The target is a PLAT domain-containing protein from Actinomycetes.

Target sequence: MMELNAESAIKAGGWDPRYAVTLAVAVQDGVAAALVDTNGDEADIDLDEYVRGPDGEWQEAGSGSADDQGTHWSWQMVSIWGRTSPGRTVEIEYLGVSHSTVALETGWWLFIAPSTDDSDALPRRIQR

Starting antibody Fv, numbered sequentially along each chain: VH: QITLKESGPTLVKPTQTLTLTCTFSGFSLSTAVIVVSWIRQPPGKALEWLASIDADNLKRYNPSLKSRLTVTKDTSKNQVVLTMTNMDPVDTATYYCARRYFDRLDYWGQGTLVTVSS VL: DIQMTQSPSSLSTSVGDRVTITCRASQDISKYLAWYQQKPGKAPKLLIYDATSLQSGVASRFSGSGSGTDFTFTISSLQPEDVATYFCQQSRNWNFTFGQGTKLEIK

In silico complex, binder last:
């Protein structure tokens, strides 16, 4: 698995490509994540997390059942996701720095970043 | 002081559903680095992770068991509940709840032995 | 799944001896390895996390080393209260897996 994208996220997570739909993908430094609609009906959404291994391939770091918005911390990455109007810019603050991402045509958006050692900091959406 | 305690039935018949409650004190599921996990240990065998739930209601399950497991929380009561369906004698084990803090399981309940037998 | 294999499965030695237990992961887990002590009828107790970091309140005779796939747990001078089963656990991913344990006894 050389690159993580909407198509390869389905394969990487072991999802059935006939039904599963990638809602969002984010890649940042040595971490990546995907939100996957596992059945194509948005009833079962998974957050699939990946870390880049020493061989340069993406290793699965965990998978969990996600709500339609949330913020998650792991010792390898932080994530924040949600839904809004397609194409809308979402502003995120993390560690005192502003970031932005864009909701896809699905309306879904996802921001990730590597965690810092022993920090409990989380990203948050900025309302302006 | 941080404590966790498991409660629920100690004898369950095959095919029945097991429901266990973890009641904890000295912390809350209000920060992201803290997660409550369920782990079991069959007599004389290795520990096996079952499920975890965090403050943002993200739920993770052991893939080999996920069709049988449900984890929920009640933050006002400092409780996490595990439900495991279709119990079988091979599921006889001591069931623990534990706190995950960052990447380590730093506090464990005393455990409750659940026997699955006719 | 990441499999964790411990060696030896049991060990009998004398008070004051140096004890060494090894743990091998089936794939690279970086530093994400913890060691636990479990006495009969009791819950596990965390001793070492991130391969080498001593948990607060744990005696300094316990230590850990290694990274990647090969890890070592050491008791520098065995004490009578150290009779227990010791096991490793990987946290490279959320699907935590545990070694089968090493039962430590005193001759």
């Amino acid at each position: 698995m050389m690159e993580l994208n909407a198509e390869s996220a389905i394969k990487a997570g072991g999802w059935d490509p006939r039904y599963a739909v990638t809602l969002a993908v984010a890649v940042q430094d040595g971490v990546a994540a995907a939100l996957v609609d596992t059945n194509g009906d948005e009833a079962d959404i998974d957050l699939d997390e990946y870390v880049r291994g020493p061989d340069g391939e993406w290793q699965e770091a965990g998978s969990g059942s996600a709500d339609d918005q949330g913020t998650h911390w792991s010792w390898q990455m932080v994530s924040i996701w949600g839904r809004t109007s397609p194409g809308r810019t979402v502003e995120i603050e993390y560690l005192g720095v502003s970031h932005s991402t864009v909701a896809l045509e699905t309306g879904w958006w996802l921001f990730i970043a590597p965690s810092t050692d022993d920090s409990d900091a989380l990203p948050r959406r900025i309302q302006r | 002081q941080i404590t966790l305690k498991e409660s629920g039935p100690t004898l369950v018949k095959p095919t029945q559903t097991l429901t266990l409650t973890c009641t904890f004190s000295g912390f809350s599921l209000s920060t992201a680095v803290i997660v409550v996990s369920w782990i079991r240990q069959p007599p004389g065998k290795a520990l096996e992770w079952l499920a975890s739930i965090d403050a943002d209601n993200l739920k993770r399950y052991n893939p080999s068991l996920k069709s049988r497991l449900t984890v929920t929380k009640d933050t006002s009561k400092n409780q996490v509940v595990l439900t495991m369906t279709n119990m079988d004698p091979v599921d006889t084990a001591t069931y623990y709840c534990a706190r995950r803090y960052f990447d380590r399981l730093d506090y464990w309940g005393q455990g409750t032995l659940v026997t699955v037998s006719s | 799944d990441i499999q964790m294999t411990q060696s030896p499965s049991s060990l009998s030695t004398s008070v004051g001896d140096r004890v060494t237990i090894t743990c091998r992961a089936s794939q690279d887990i970086s530093k994400y390895l913890a060691w636990y002590q479990q006495k009969p009828g009791k819950a596990p107790k965390l001793l070492i996390y991130d391969a080498t970091s001593l948990q607060s309140g744990v005696a300094s005779r316990f230590s850990g080393s290694g990274s990647g796939t090969d890890f070592t747990f050491t008791i520098s001078s065995l004490q009578p209260e150290d009779v227990a089963t010791y096991f490793c656990q990987q946290s490279r991913n959320w699907n935590f897996t545990f070694g089968q344990g090493t039962k430590l006894e005193i001759k």

None of the binders described here has been made or assayed, and all structures and effects on binding are computed predictions.

## Heavy L58I

Replacing heavy L58 with isoleucine is predicted to diminish binding severely. In the starting design, this CDR-H2 leucine rests against target G64, A66 and H72. The variant cannot be placed reliably on the target, so its contacts are unknown. Because isoleucine has the same size as leucine but branches closer to the backbone, the loss probably reflects shape. The starting sequence remains the working design.

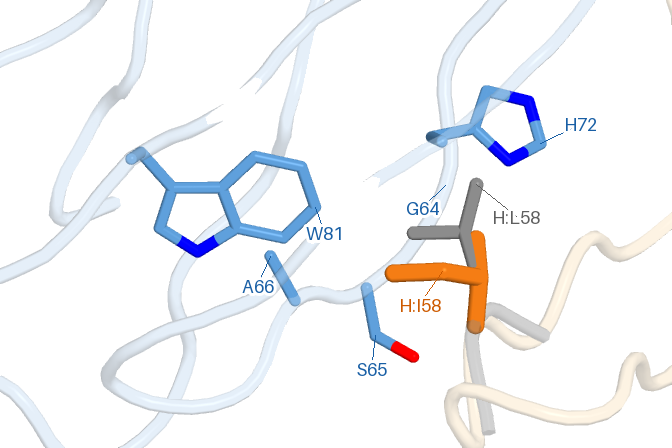
Heavy L58I, with the old side chain in gray, the new one in orange, and target G64, S65, A66, H72 and W81 in blue. Only one of the repeated predictions is pictured each time, with dashes for its possible hydrogen bonds; only those that persist from model to model count as bonds in the text.

## Light R92W

With light R92W, in CDR-L3, predicted binding is improved. The arginine forms a hydrogen bond to target Q59, which the tryptophan gives up in exchange for packing against target V51. A backbone hydrogen bond to target Q76 is present with either residue. Covering a nonpolar side chain with a broad ring seems to be worth more here than the polar contact it displaces, and the variant becomes the working design.

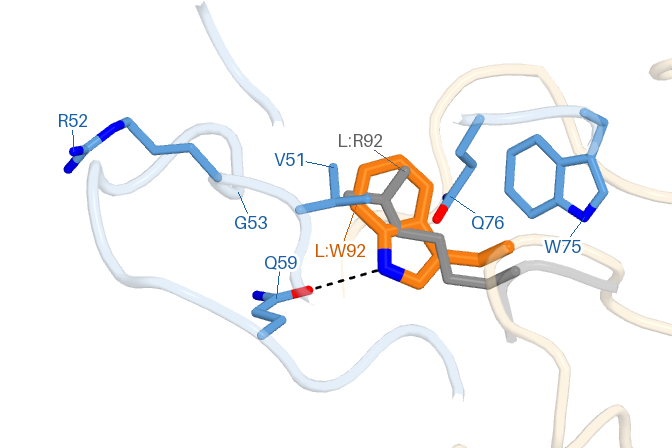
Light R92W beside target V51, Q59, W75 and Q76.

## Heavy S30N and A32V with light F96W

Together, heavy S30N, heavy A32V and light F96W are predicted to boost binding. Of the three positions, only heavy 32, in CDR-H1, is in steady contact with the target in either the working design or the variant. Alanine there meets target W73 and L122, whereas valine meets target T71, H72 and L122.

The rest of the interface adjusts as well. Light W92 gains packing with target W75, and light W94 with target A61. Heavy D54 loses its hydrogen bond to target H72, heavy R60 its salt bridge to target E49, and heavy D103 its contact with target W75. A closer fit of the valine is a plausible contributor, but the three effects cannot be separated. All three replacements are carried forward.

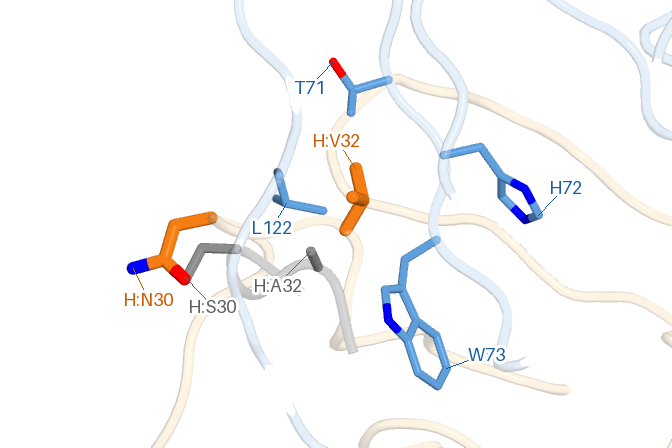
Heavy A32V and S30N, shown with target T71, H72, W73 and L122.

## Heavy V33Y, L58S and F102M

The combination of heavy V33Y, L58S and F102M is predicted to be very harmful. In the working design, heavy V33 lies against target W73 and D120, heavy L58 against target L47, G64, A66 and H72, and heavy F102 against target W73 and the loop from D118 to D120. No trustworthy complex emerges for the variant. Altering a packing residue in each heavy-chain CDR may disturb too much at once, though no single replacement can be blamed. None is kept.

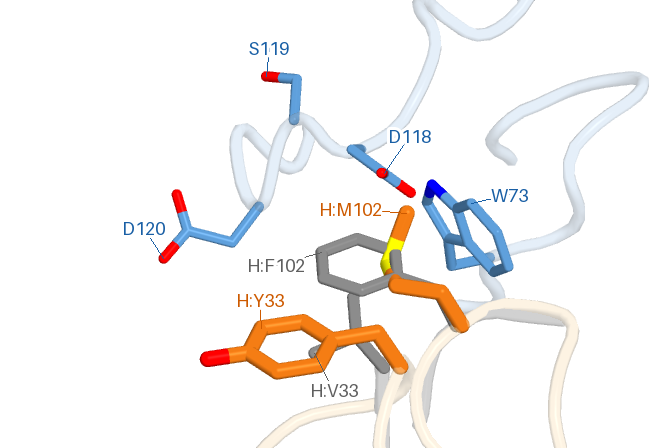
Heavy F102M and V33Y, overlaid on the earlier design's pose, with target W73, D118, S119 and D120.

## Heavy N57Y

Predicted binding is greatly reduced by heavy N57Y. The CDR-H2 asparagine both packs against target D67 and forms a hydrogen bond with it, while tyrosine only grazes target S65 and D67. The salt bridge between heavy R60 and target E49 returns without making up the difference. A short amide can donate a hydrogen bond to a nearby carboxylate, and the long aromatic side chain presumably cannot reproduce that geometry. Heavy N57 is retained.

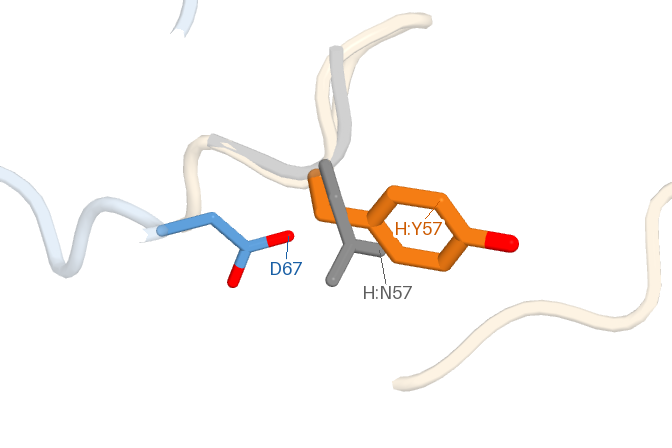
Heavy N57Y next to target D67.

## Heavy V32Q with light Y32L and W94N

A variant carrying heavy V32Q, light Y32L and light W94N is predicted to diminish binding. The glutamine keeps the valine's packing partners, adds target W73 and forms a hydrogen bond to the backbone of target T71. Light L32 still meets target W75 but lacks the tyrosine's hydrogen bond to target D117.

Light W94 spreads across target E49, A61, G62, S63, H72 and S74. Asparagine preserves its main-chain hydrogen bond with target A61 but trades the packing for hydrogen bonds to target E49 and A61. Elsewhere, heavy D54 and R60 gain polar contacts, while light S91 and W92 lose their hold on target W75. The added polar bonds apparently fail to repay what the light chain gives up, and the working design stays as it is.

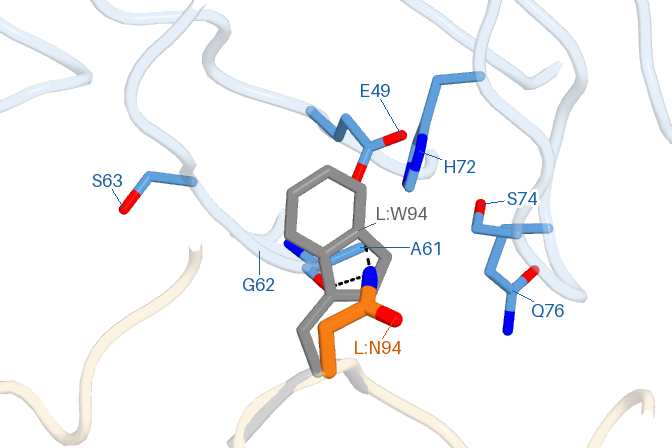
Light W94N among target E49, A61, G62, S63, H72 and S74.

## Light S91D

Light S91D is predicted to be strongly harmful. The serine takes part in a backbone hydrogen bond with target W75, whereas the aspartate has no stable target contact. The binder also shifts, breaking the hydrogen bond from heavy N57 to target D67 and the salt bridge from heavy R104 to target D118. One reading is that a carboxylate is poorly accommodated near the tryptophan of an already acidic target. The replacement is set aside.

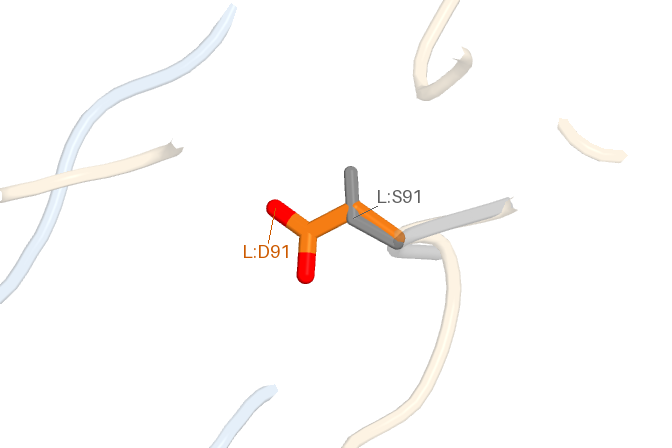
Light S91D, with the old binder superimposed on the new pose and no target residue near enough to be drawn.

## Heavy V32L with light Y32I and W94L

When heavy V32L, light Y32I and light W94L are combined, predicted binding is reduced. Heavy L32 touches the same target residues as the valine. Light I32 stays against target W75 but cannot form the hydrogen bond to target D117. Light L94 keeps the main-chain bond with target A61, yet its packing shrinks to target G62 and S74. This suggests that nonpolar character alone does not substitute for the two light-chain aromatics, although their separate contributions are unresolved. The variant is not adopted.

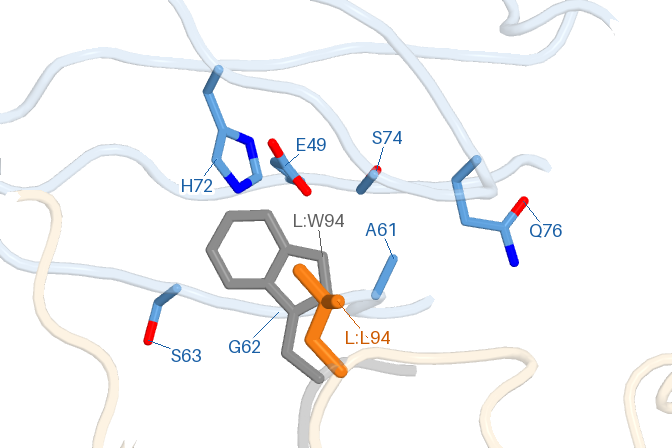
Light W94L, shown with target E49, A61, G62, S63, H72 and S74.

## Heavy N57H

Histidine in place of heavy N57 is predicted to diminish binding sharply. The ring still lies against target D67, but the hydrogen bond is gone. Light W94 also loses its packing with target A61, while heavy R60 regains its salt bridge with target E49. Since histidine and tyrosine both forfeit the bond to target D67, that interaction is the likeliest reason asparagine is preferred. The working design keeps heavy N57.

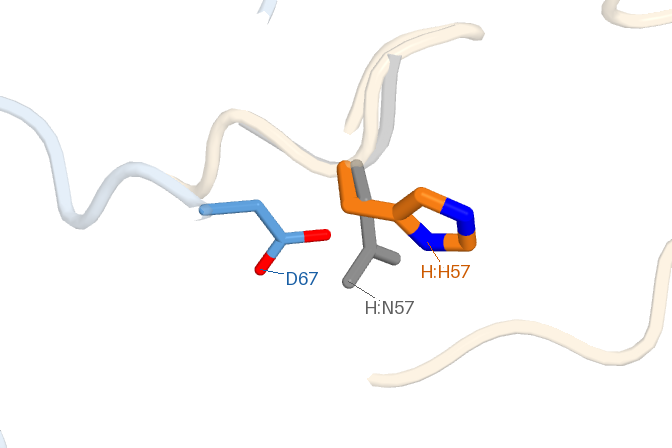
Heavy N57H beside target D67.

## Light W94E

Predicted binding is heavily reduced with light W94E. The tryptophan covers the target strand from A61 to S63 and reaches target E49, H72 and S74, but modelling finds no dependable arrangement for the variant. Glutamate removes the broad ring and would bring a negative charge near target E49, and either change could account for the result. Light W94 stays.

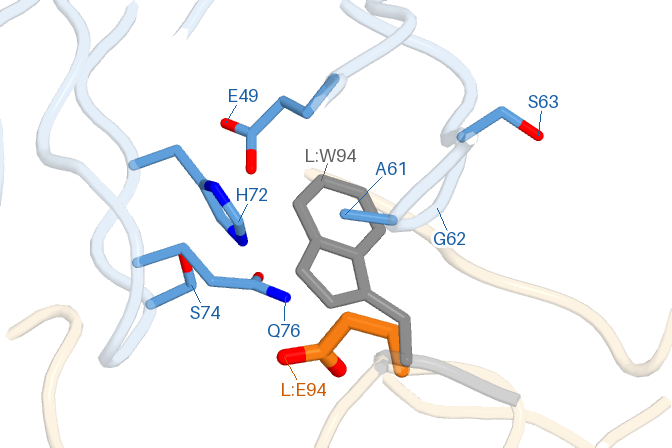
Light W94E, overlaid on the earlier design's pose, with target E49, A61, G62, S63, H72 and S74.

## Heavy L58V

Heavy L58V is predicted to be highly harmful. Leucine reaches target L47, G64, A66 and H72, and the shorter valine keeps only H72 of these while adding target W81. A new contact between heavy R100 and target W73 does not compensate. Valine and isoleucine both branch at the beta carbon, so their shared outcome suggests that this site needs the more distant branch of leucine. The replacement is not carried forward.

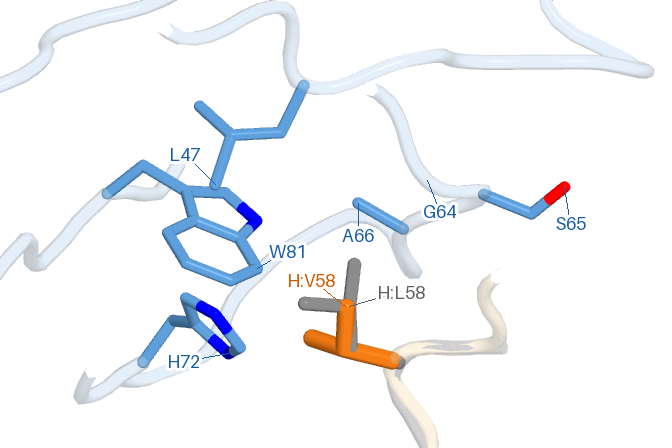
Heavy L58V among target L47, G64, A66, H72 and W81.

## Heavy V33L

With heavy V33L, predicted binding is essentially unchanged. Leucine maintains the valine's contacts with target W73 and D120 and extends to target L122. Meanwhile, heavy F102 loses its packing with target D118, and heavy D103 no longer sits close to that like charge. These small changes may offset one another, and the position appears to have room for a slightly larger aliphatic residue. The working design retains heavy V33.

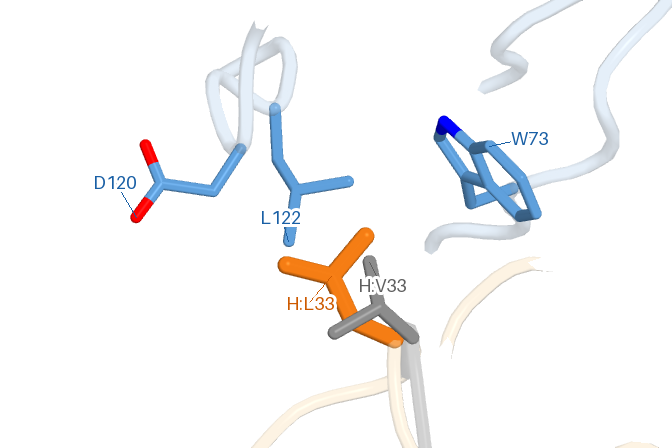
Heavy V33L next to target W73, D120 and L122.

## Heavy R60S

The replacement heavy R60S is predicted to be helpful. In the working design, the arginine lacks its original salt bridge to target E49 and only brushes target S63 and G64, as the serine also does. Elsewhere, light D50 is no longer close to the like charge of target D118, and light W94 loses contact with target S74. The contacts do not clearly explain the gain, though a long, flexible side chain with no firm partner may be costly to accommodate. Heavy S60 enters the working design.

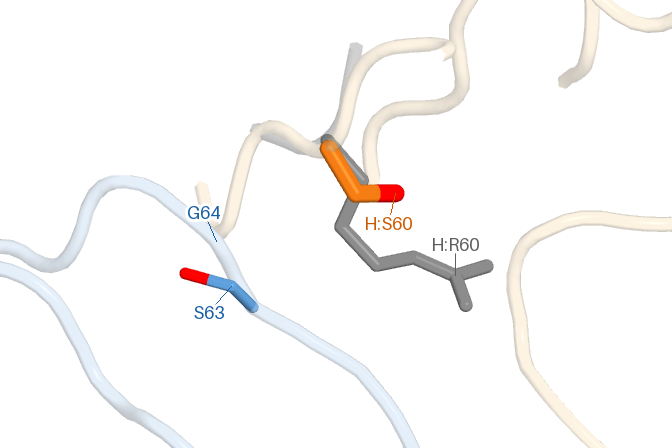
Heavy R60S beside target S63 and G64.

## Heavy D103L with light Q27N and W92L

Taken together, heavy D103L, light Q27N and light W92L are predicted to be harmless, with no clear benefit. Heavy L103 removes a negative charge near target D118 and settles against target W73 and W75. Light N27, however, loses the glutamine's hydrogen bond to target Q59. Light L92 keeps its backbone bonds and its contact with target W75 but no longer covers target V51 and Q59, and light S91 loses its bond to target W75. A heavy-chain gain may be cancelling light-chain losses, and none of the replacements is kept.

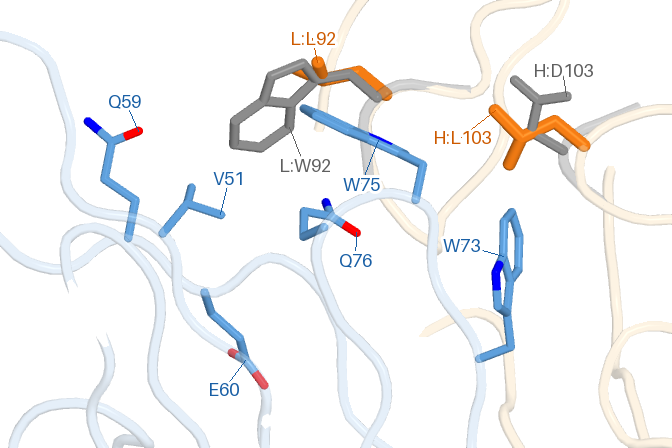
Light W92L and heavy D103L, shown with target V51, Q59, W73, W75 and Q76.

## What the predictions favor

The best design carries heavy S30N, A32V and R60S with light R92W and F96W. Its predicted binding is greatly improved over the start, and its interface is modelled with confidence.

Final design: VH: QITLKESGPTLVKPTQTLTLTCTFSGFSLNTVVIVVSWIRQPPGKALEWLASIDADNLKSYNPSLKSRLTVTKDTSKNQVVLTMTNMDPVDTATYYCARRYFDRLDYWGQGTLVTVSS VL: DIQMTQSPSSLSTSVGDRVTITCRASQDISKYLAWYQQKPGKAPKLLIYDATSLQSGVASRFSGSGSGTDFTFTISSLQPEDVATYFCQQSWNWNWTFGQGTKLEIK

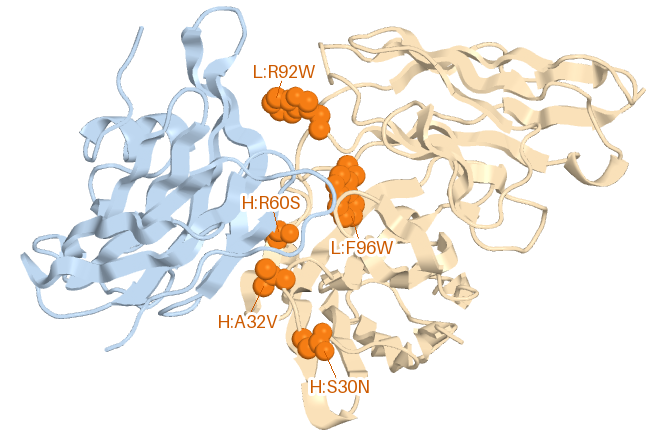
The whole final complex, with the target in pale blue, the binder in pale orange and the side chains that differ from the start as orange spheres.

On the light chain, the predictions favor broad aromatic side chains supported by backbone hydrogen bonds. Light W94 covers the target strand from A61 to S63, light W92 spans target V51, Q59 and W75, and light Y32 and the small, neutral light S91 also engage target W75.

On the heavy chain, they favor a precise fit in CDR-H2, with asparagine at heavy 57 bonding to target D67, leucine at heavy 58 lying against target L47, G64, A66, H72 and W81, and serine over arginine at heavy 60. Modest aliphatic residues suit heavy 32 and 33, which together with heavy F102 cover target T71 to W73 and the loop around target D120. Salt bridges from heavy K66, heavy R104 and light K31 to target D46, D118 and D117, respectively, complement the acidic surface, although no replacement probes them directly.

The predictions disfavor beta-branched residues at heavy 58, aromatic rings at heavy 57, acidic residues at light 91 or 94, and combinations that strip the aromatic side chains from light 32 and 94.